# Shaping a nanobody against a DUF2007 domain

The nanobody in this tutorial covers a helical face and the neighbouring strand edge of a DUF2007 domain-containing protein from Bacteroidota. That surface offers aromatic rings to pack against, acidic side chains to pair with, and exposed backbone for hydrogen bonds. All structures and binding changes here are computational predictions, not observations.

Target sequence: MEGWVCVYTSIQLHKVEMIRGILDENGITAIVVNKQDSVYLIGEIELFVSYDDAFNANQIINSNEKSE

Starting nanobody: QVQLQESGGGLVQAGGSLRLSCTTSGFSSNPYVMSWFRQAPGEEREFVGAIGPRYGNTDYADSVEGRFTISRDNAKNTFYLQMNSLKTEDTAVYYCARANYRRIRIGNERFYDVWGQGTQVTVSS

In silico complex, binder last:
């Protein structure tokens, strides 16, 4: 995705959606891309933000991981 | 081909200041998250700070916050690390690095795809 960068991945959709919600509360639009295939659940669920938001998104995500 | 080159390292007395430069070449027109890391002898490389692609947002390791400042001059394809109030524990080889444009985890060296060769900073008491 041109102009967009992955800032978070997980094999668990609920974790990715939780992070997307936290970013949304902070005014950052994020897009969930589920790249797991259906056979062996290979792949990750990825969370993308615009390049302009990547730095702030990273700070929010890092703060959340430390609180957990 | 993409290259980073650090300069400005040297010997400085504790309490002094030094400014490092990182000159970039071969970058696309898109701005990138850029970071400084450092490595003391026998230690793992540690994060020093980062600067965002457009708005000058910065983040610093706790050990250097308030003393170090990162800035960028896109017209000169250069970004800087201004180091003030230097301490002997700041002695290290300093590296500039470009964050991966596909996956960005600031402060985690695994997500940096281009590295300079480093510049030595030595802080004497």
């Amino acid at each position: 995705m041109e102009g967009w960068v992955c800032v978070y991945t997980s094999i668990q959709l609920h974790k990715v959606e939780m992070i997307r919600g936290i970013l949304d509360e902070n005014g950052i639009t994020a897009i969930v891309v589920n790249k797991q295939d259906s056979v062996y659940l290979i792949g990750e669920i990825e969370l993308f933000v615009s390049y302009d938001d990547a730095f702030n998104a990273n700070q929010i995500i890092n703060s959340n991981e430390k609180s957990e | 081909q993409v290259q980073l080159q650090e300069s400005g390292g040297g010997l400085v007395q504790a309490g002094g200041s030094l400014r490092l430069s990182c000159t970039t070449s071969g970058f696309s027109s898109n701005p990138y998250v850029m970071s400084w890391f450092r490595q003391a002898p026998g230690e793992e490389r540690e994060f020093v700070g980062a600067i965002g692609p457009r708005y000058g947002n910065t983040d610093y390791a706790d050990s250097v916050e308030g003393r170090f400042t990162i800035s960028r001059d896109n017209a000169k394809n250069t970004f800087y690390l201004q180091m003030n109030s230097l301490k002997t524990e700041d002695t290290a080889v300093y590296y500039c690095a470009r964050a991966n444009y596909r996956r960005i985890r600031i402060g985690n060296e695994r997500f940096y795809d281009v590295w300079g060769q480093g510049t030595q900073v030595t802080v004497s008491s």

Numbering is sequential along each chain, not by an antibody scheme. At the start, CDR1 and CDR2 gather around target Y51, D52 and F55, while CDR3 follows the strand at target C6 and reaches helix residue N58. Each trial is compared with the parent sequence, the best design so far.

## CDR3 and CDR2 along the helix

Trial 1 changes R to K at position 105 and G to Y at position 107, giving a large predicted gain. In CDR3, K105 gives up the arginine's salt bridge to target E65 and only grazes V7, T9 and N58. Y107 rests against target N62, where glycine had no stable contact, and binder P31 gains a backbone hydrogen bond to target Y51. The added ring may explain the gain, but neither mutation is tested alone. Both carry forward.

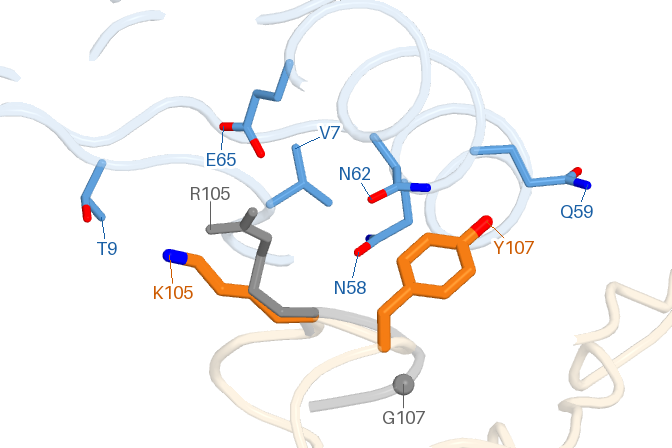
R to K at position 105 and G to Y at position 107, with old side chains gray, new ones orange, and target residues, including N62 and E65, blue. Each close-up shows one of several predicted models, with close polar atoms joined by dashes; the description keeps to bonds found in a majority of the models.

Trial 2, T to V at position 58 in CDR2, leaves predicted binding about the same. Either side chain just brushes target F55 and Q59, so the threonine hydroxyl seems to matter little. The parent sequence stays.

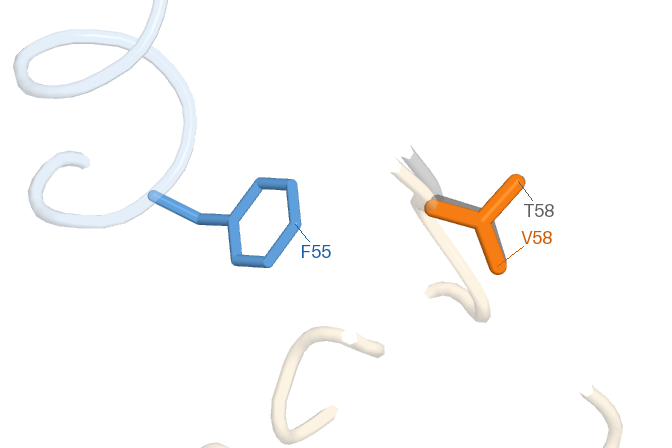
T to V at position 58, beside target F55.

Trial 3 combines P to F at position 31, N to K at position 57, I to Q at position 106 and Y to N at position 107. It is predicted to bind far worse. In the parent sequence, P31 hydrogen-bonds to target Y51, N57 meets target F55 and N56, and I106 and Y107 lie along the helix. The variant cannot be placed reliably, so its contacts are unknown, but more polar side chains may cover the helix poorly.

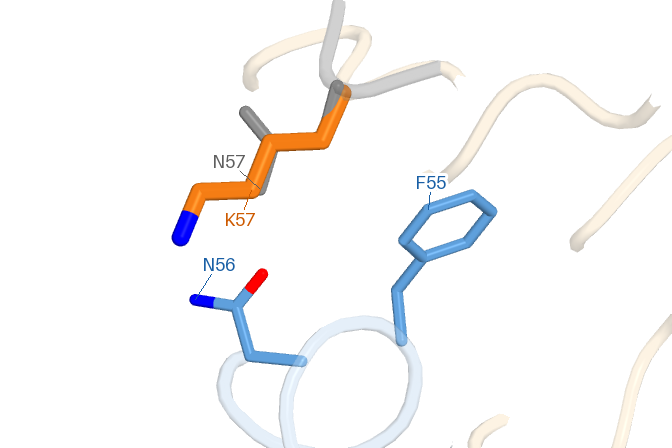
N to K at position 57, overlaid on the parent pose near target F55 and N56.

## The strand edge and the aromatic patch

Trial 4 changes Y to F at position 101, R to I at position 103, K to G at position 105 and Y to S at position 107, for a large predicted loss. No dependable pose emerges. Isoleucine cannot keep R103's salt bridge to target E44, and glycine may loosen CDR3, but these effects cannot be separated from the others.

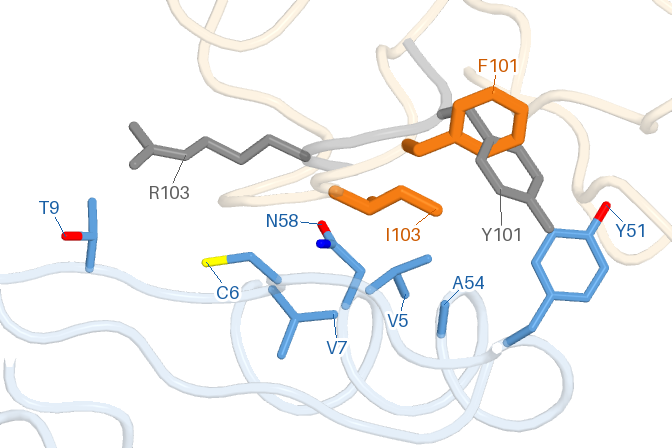
R to I at position 103 and Y to F at position 101, near target C6 and Y51.

In trial 5, Y to L at position 32 brings a large predicted loss. This CDR1 tyrosine only skims target Y51, so its contacts do not explain why the binding mode becomes uncertain. The ring may support the nanobody's own loops.

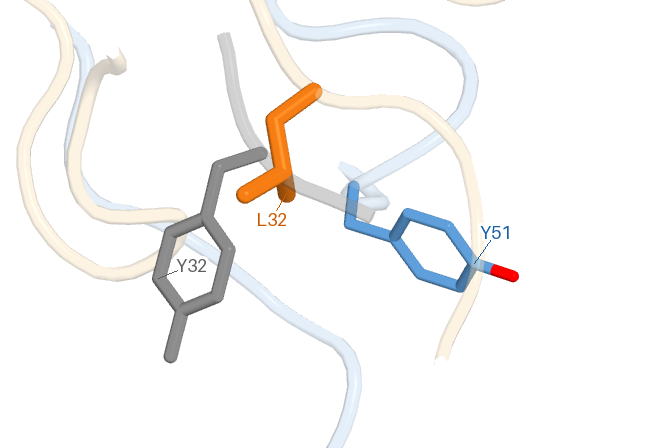
Y to L at position 32, beside target Y51.

Trial 6 makes four mutations: I to V at position 104, K to V at position 105, I to L at position 106 and Y to S at position 107. Predicted binding is far worse, with no trustworthy pose. In the parent sequence, I104 sits against target V5, Y51 and A54, and I106 against target F55 and N58. Keeping both positions hydrophobic is apparently not enough when their shapes and neighbours change.

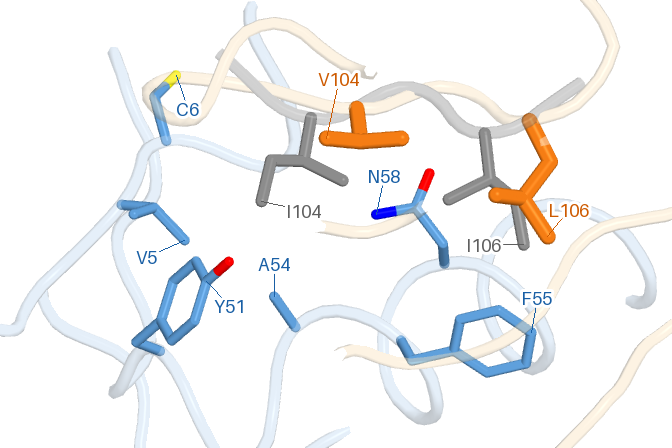
I to V at position 104 and I to L at position 106, overlaid on the parent pose near target V5, F55 and N58.

Trial 7 pairs Y to K at position 55 with I to T at position 106 and is predicted to bind far worse. Binder Y55 hardly reaches target D52, whereas I106 presses on target F55. The new contacts are unresolved, though a smaller, polar threonine would plausibly cover that ring less well.

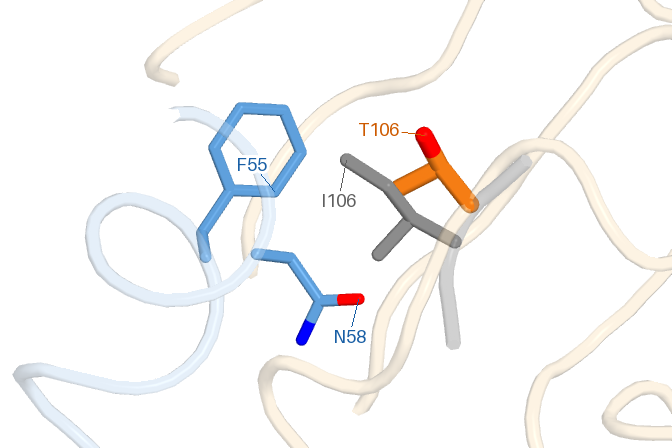
I to T at position 106, overlaid on the parent pose near target F55 and N58.

## Around target Y51 and D52

Trial 8, R to H at position 54, produces a large predicted loss. In CDR2, R54 lies against target D52 and forms a salt bridge with it. Histidine is shorter and mostly uncharged, which may be why the variant finds no convincing placement.

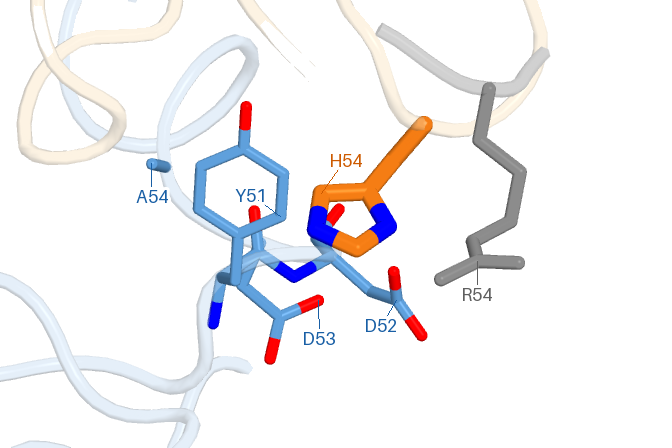
R to H at position 54, overlaid on the parent pose near target Y51 and D52.

With R to Y at position 54 and Y to T at position 101, trial 9 is also predicted to bind far worse. It removes both the charge facing target D52 and a ring resting on target Y51, and the pose is uncertain. Together with trial 8, this suggests that position 54 benefits from a long, positive side chain.

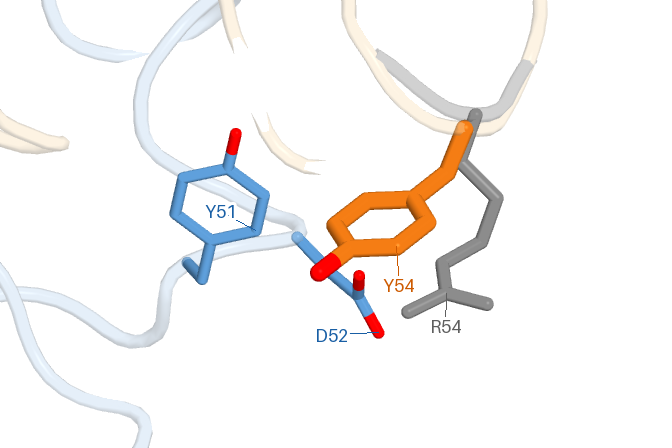
R to Y at position 54, overlaid on the parent pose near target Y51 and D52.

## Where CDR3 crosses from strand to helix

Trial 10 changes K to P at position 105, and the predicted loss is large. The lysine makes only glancing contact with target V7, T9 and N58, but its neighbours hydrogen-bond to the target through the backbone. Proline, which leaves the complex unresolved, may distort that stretch.

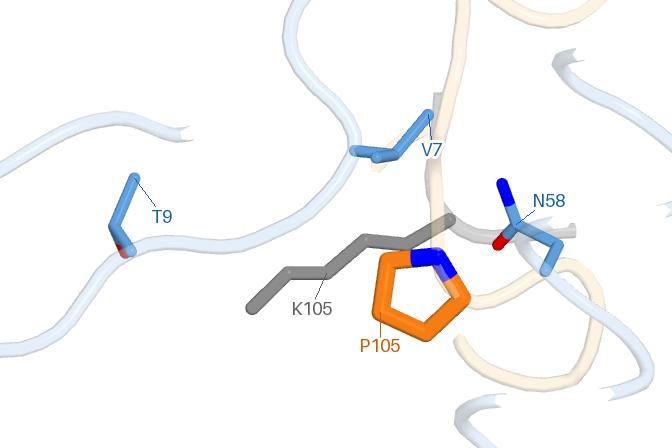
K to P at position 105, overlaid on the parent pose near target V7, T9 and N58.

Trial 11 introduces I to Y at position 51, P to Q at position 53, I to R at position 106 and Y to D at position 107. A large predicted loss follows, without a reliable pose. Charged residues replace those lying on target F55, N58 and N62, and glutamine replaces the proline against target Y51. Any of the mutations could spoil the fit.

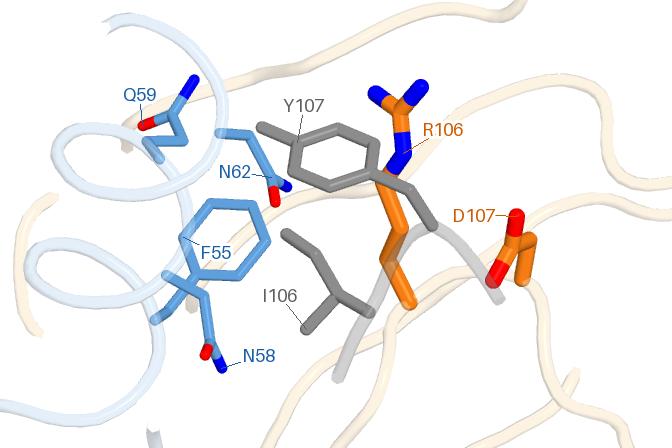
I to R at position 106 and Y to D at position 107, near target F55, N58 and N62.

## CDR1 and the first part of CDR3

Trial 12, V to I at position 33, gives a predicted gain and joins the parent sequence. I33 keeps valine's contact with target F55 and adds a backbone hydrogen bond to target Y51, perhaps because the larger side chain shifts CDR1. The gain comes even though binder R102 loses its backbone bond to target C6 and binder I104 its packing against target Y51.

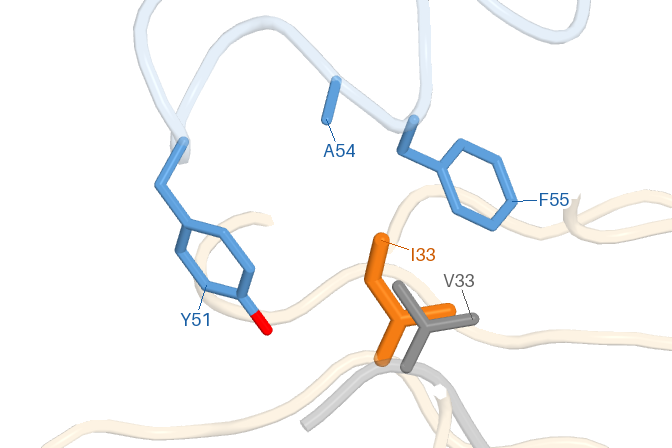
V to I at position 33, near target Y51, A54 and F55.

Trial 13 changes R to L at position 102, with essentially no predicted effect. Arginine lightly touches target V5 and C6, and leucine only C6, so this side chain appears to contribute little. R102 stays.

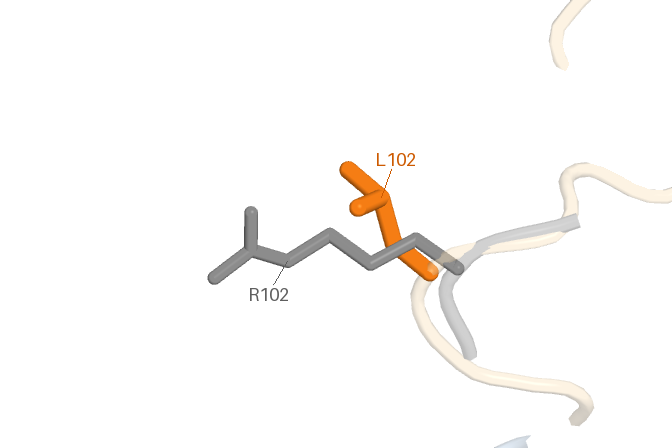
R to L at position 102, with no target residue close enough to draw.

In trial 14, Y to P at position 101 is predicted to bind better and is kept. Tyrosine's packing against target Y51 gives way to faint contact with V5 and Y51, while binder R102 regains its backbone bond to target C6. Proline may hold the loop in a shape suited to strand pairing.

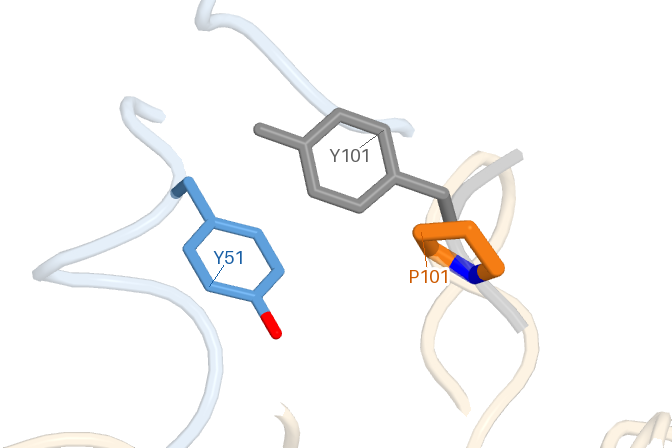
Y to P at position 101, beside target Y51.

## Between target V5, V7 and the helix

Trial 15 changes S to F at position 29, Y to S at position 55, I to V at position 104 and K to R at position 105. The result is a predicted gain, and all four carry forward. Binder positions 29 and 55 have no lasting target contact before or after. V104 preserves isoleucine's contacts with target V5, C6, A54 and N58, and R105 now settles against target V7. That packing may help, although no mutation is isolated.

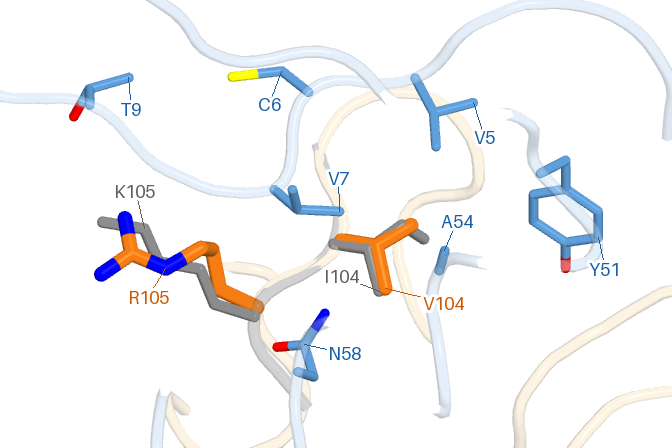
I to V at position 104 and K to R at position 105, near target V5, V7 and A54.

Trial 16 tries I to V at position 33, P to Y at position 101, R to T at position 105 and Y to S at position 107, for a large predicted loss. It reverses two earlier gains and shortens side chains that lie on target V7, N58 and N62. The variant has no credible pose from which to assign blame.

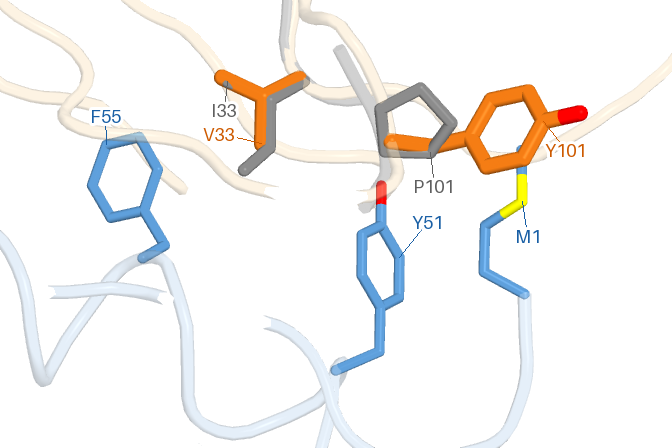
P to Y at position 101 and I to V at position 33, overlaid on the parent pose near target M1, Y51 and F55.

Trial 17 combines R to I at position 103, R to S at position 105, I to L at position 106 and Y to S at position 107. It is predicted to bind far worse, and its placement is unclear. Losing R103's salt bridge, now with target E46, and shrinking the side chains on target V7 and N62 are plausible causes.

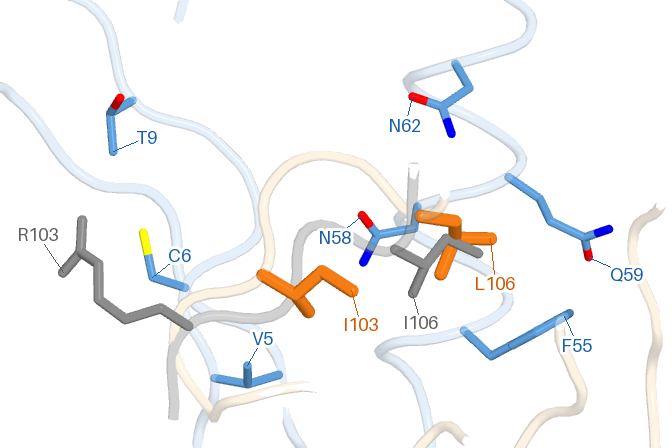
I to L at position 106 and R to I at position 103, near target C6, F55 and N58.

Trial 18, V to L at position 104, yields a predicted loss. Leucine keeps the backbone bonds to target C6 and N58 but loses the packing against V5 and A54. A new salt bridge from binder R105 to target E65 does not compensate. Valine and isoleucine both branch next to the backbone, a shape this site seems to prefer.

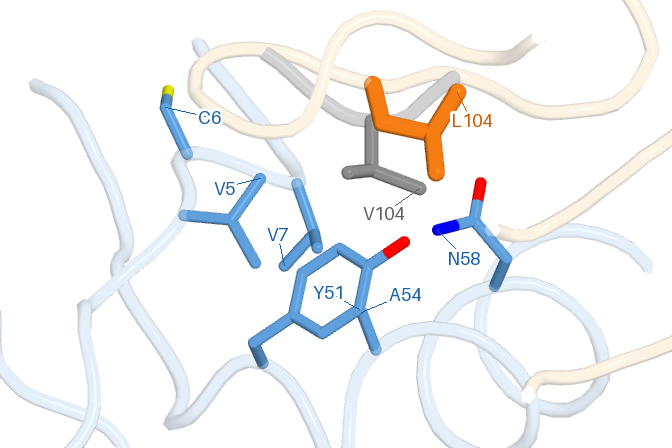
V to L at position 104, near target V5, C6, A54 and N58.

Trial 19 changes A to R at position 50 and Y to F at position 107, and predicted binding is far worse. Binder A50 sits against target F55, where arginine may not fit, while phenylalanine removes the hydroxyl from the ring on target N58 and N62. The pose is unresolved, and either mutation could contribute.

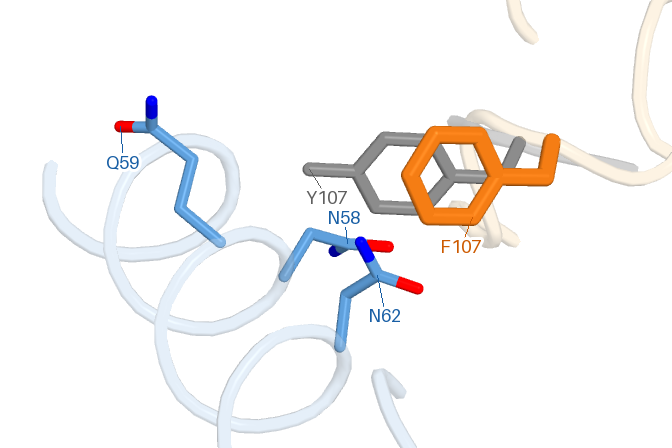
Y to F at position 107, overlaid on the parent pose near target N58, Q59 and N62.

## The whole interface

The best design comes from trial 15. It has a confidently modelled interface and is predicted to bind far better than the start, from which it differs by F29, I33, S55, P101, V104 and Y107.

Final nanobody: QVQLQESGGGLVQAGGSLRLSCTTSGFSFNPYIMSWFRQAPGEEREFVGAIGPRSGNTDYADSVEGRFTISRDNAKNTFYLQMNSLKTEDTAVYYCARANPRRVRIYNERFYDVWGQGTQVTVSS

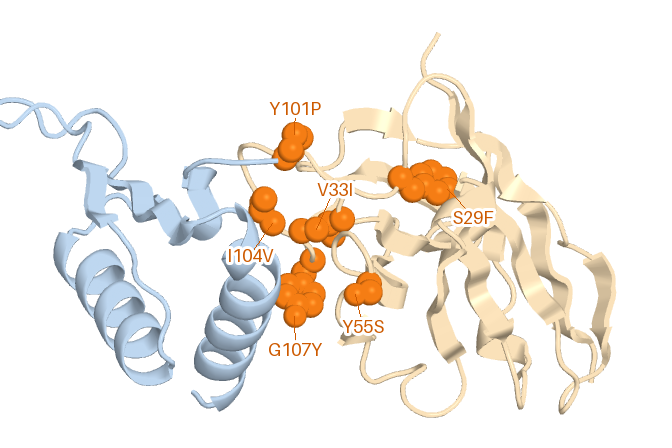
The final complex, with the target pale blue, the binder pale orange and side chains that differ from the start as orange spheres.

The predictions favor a CDR3 whose backbone pairs with target C6 at positions 102 and 104, preceded by proline at 101, which ends up against target M1. They favor valine or isoleucine at 104 against target V5 and A54, and isoleucines at 33 and 106 with a small residue at 50 around target F55. Arginines at 54 and 103 suit target D52 and E46, while R105 and Y107 cover target V7 and N62. The preferences at 50, 103, 106 and 107, and for arginine at 105, rest on contacts and combined mutations only.

The predictions disfavor leucine at 32 or 104, proline at 105 and loss of the positive charge at 54. They also disfavor every tested combination that places a polar residue at 106 or a small one in place of Y107.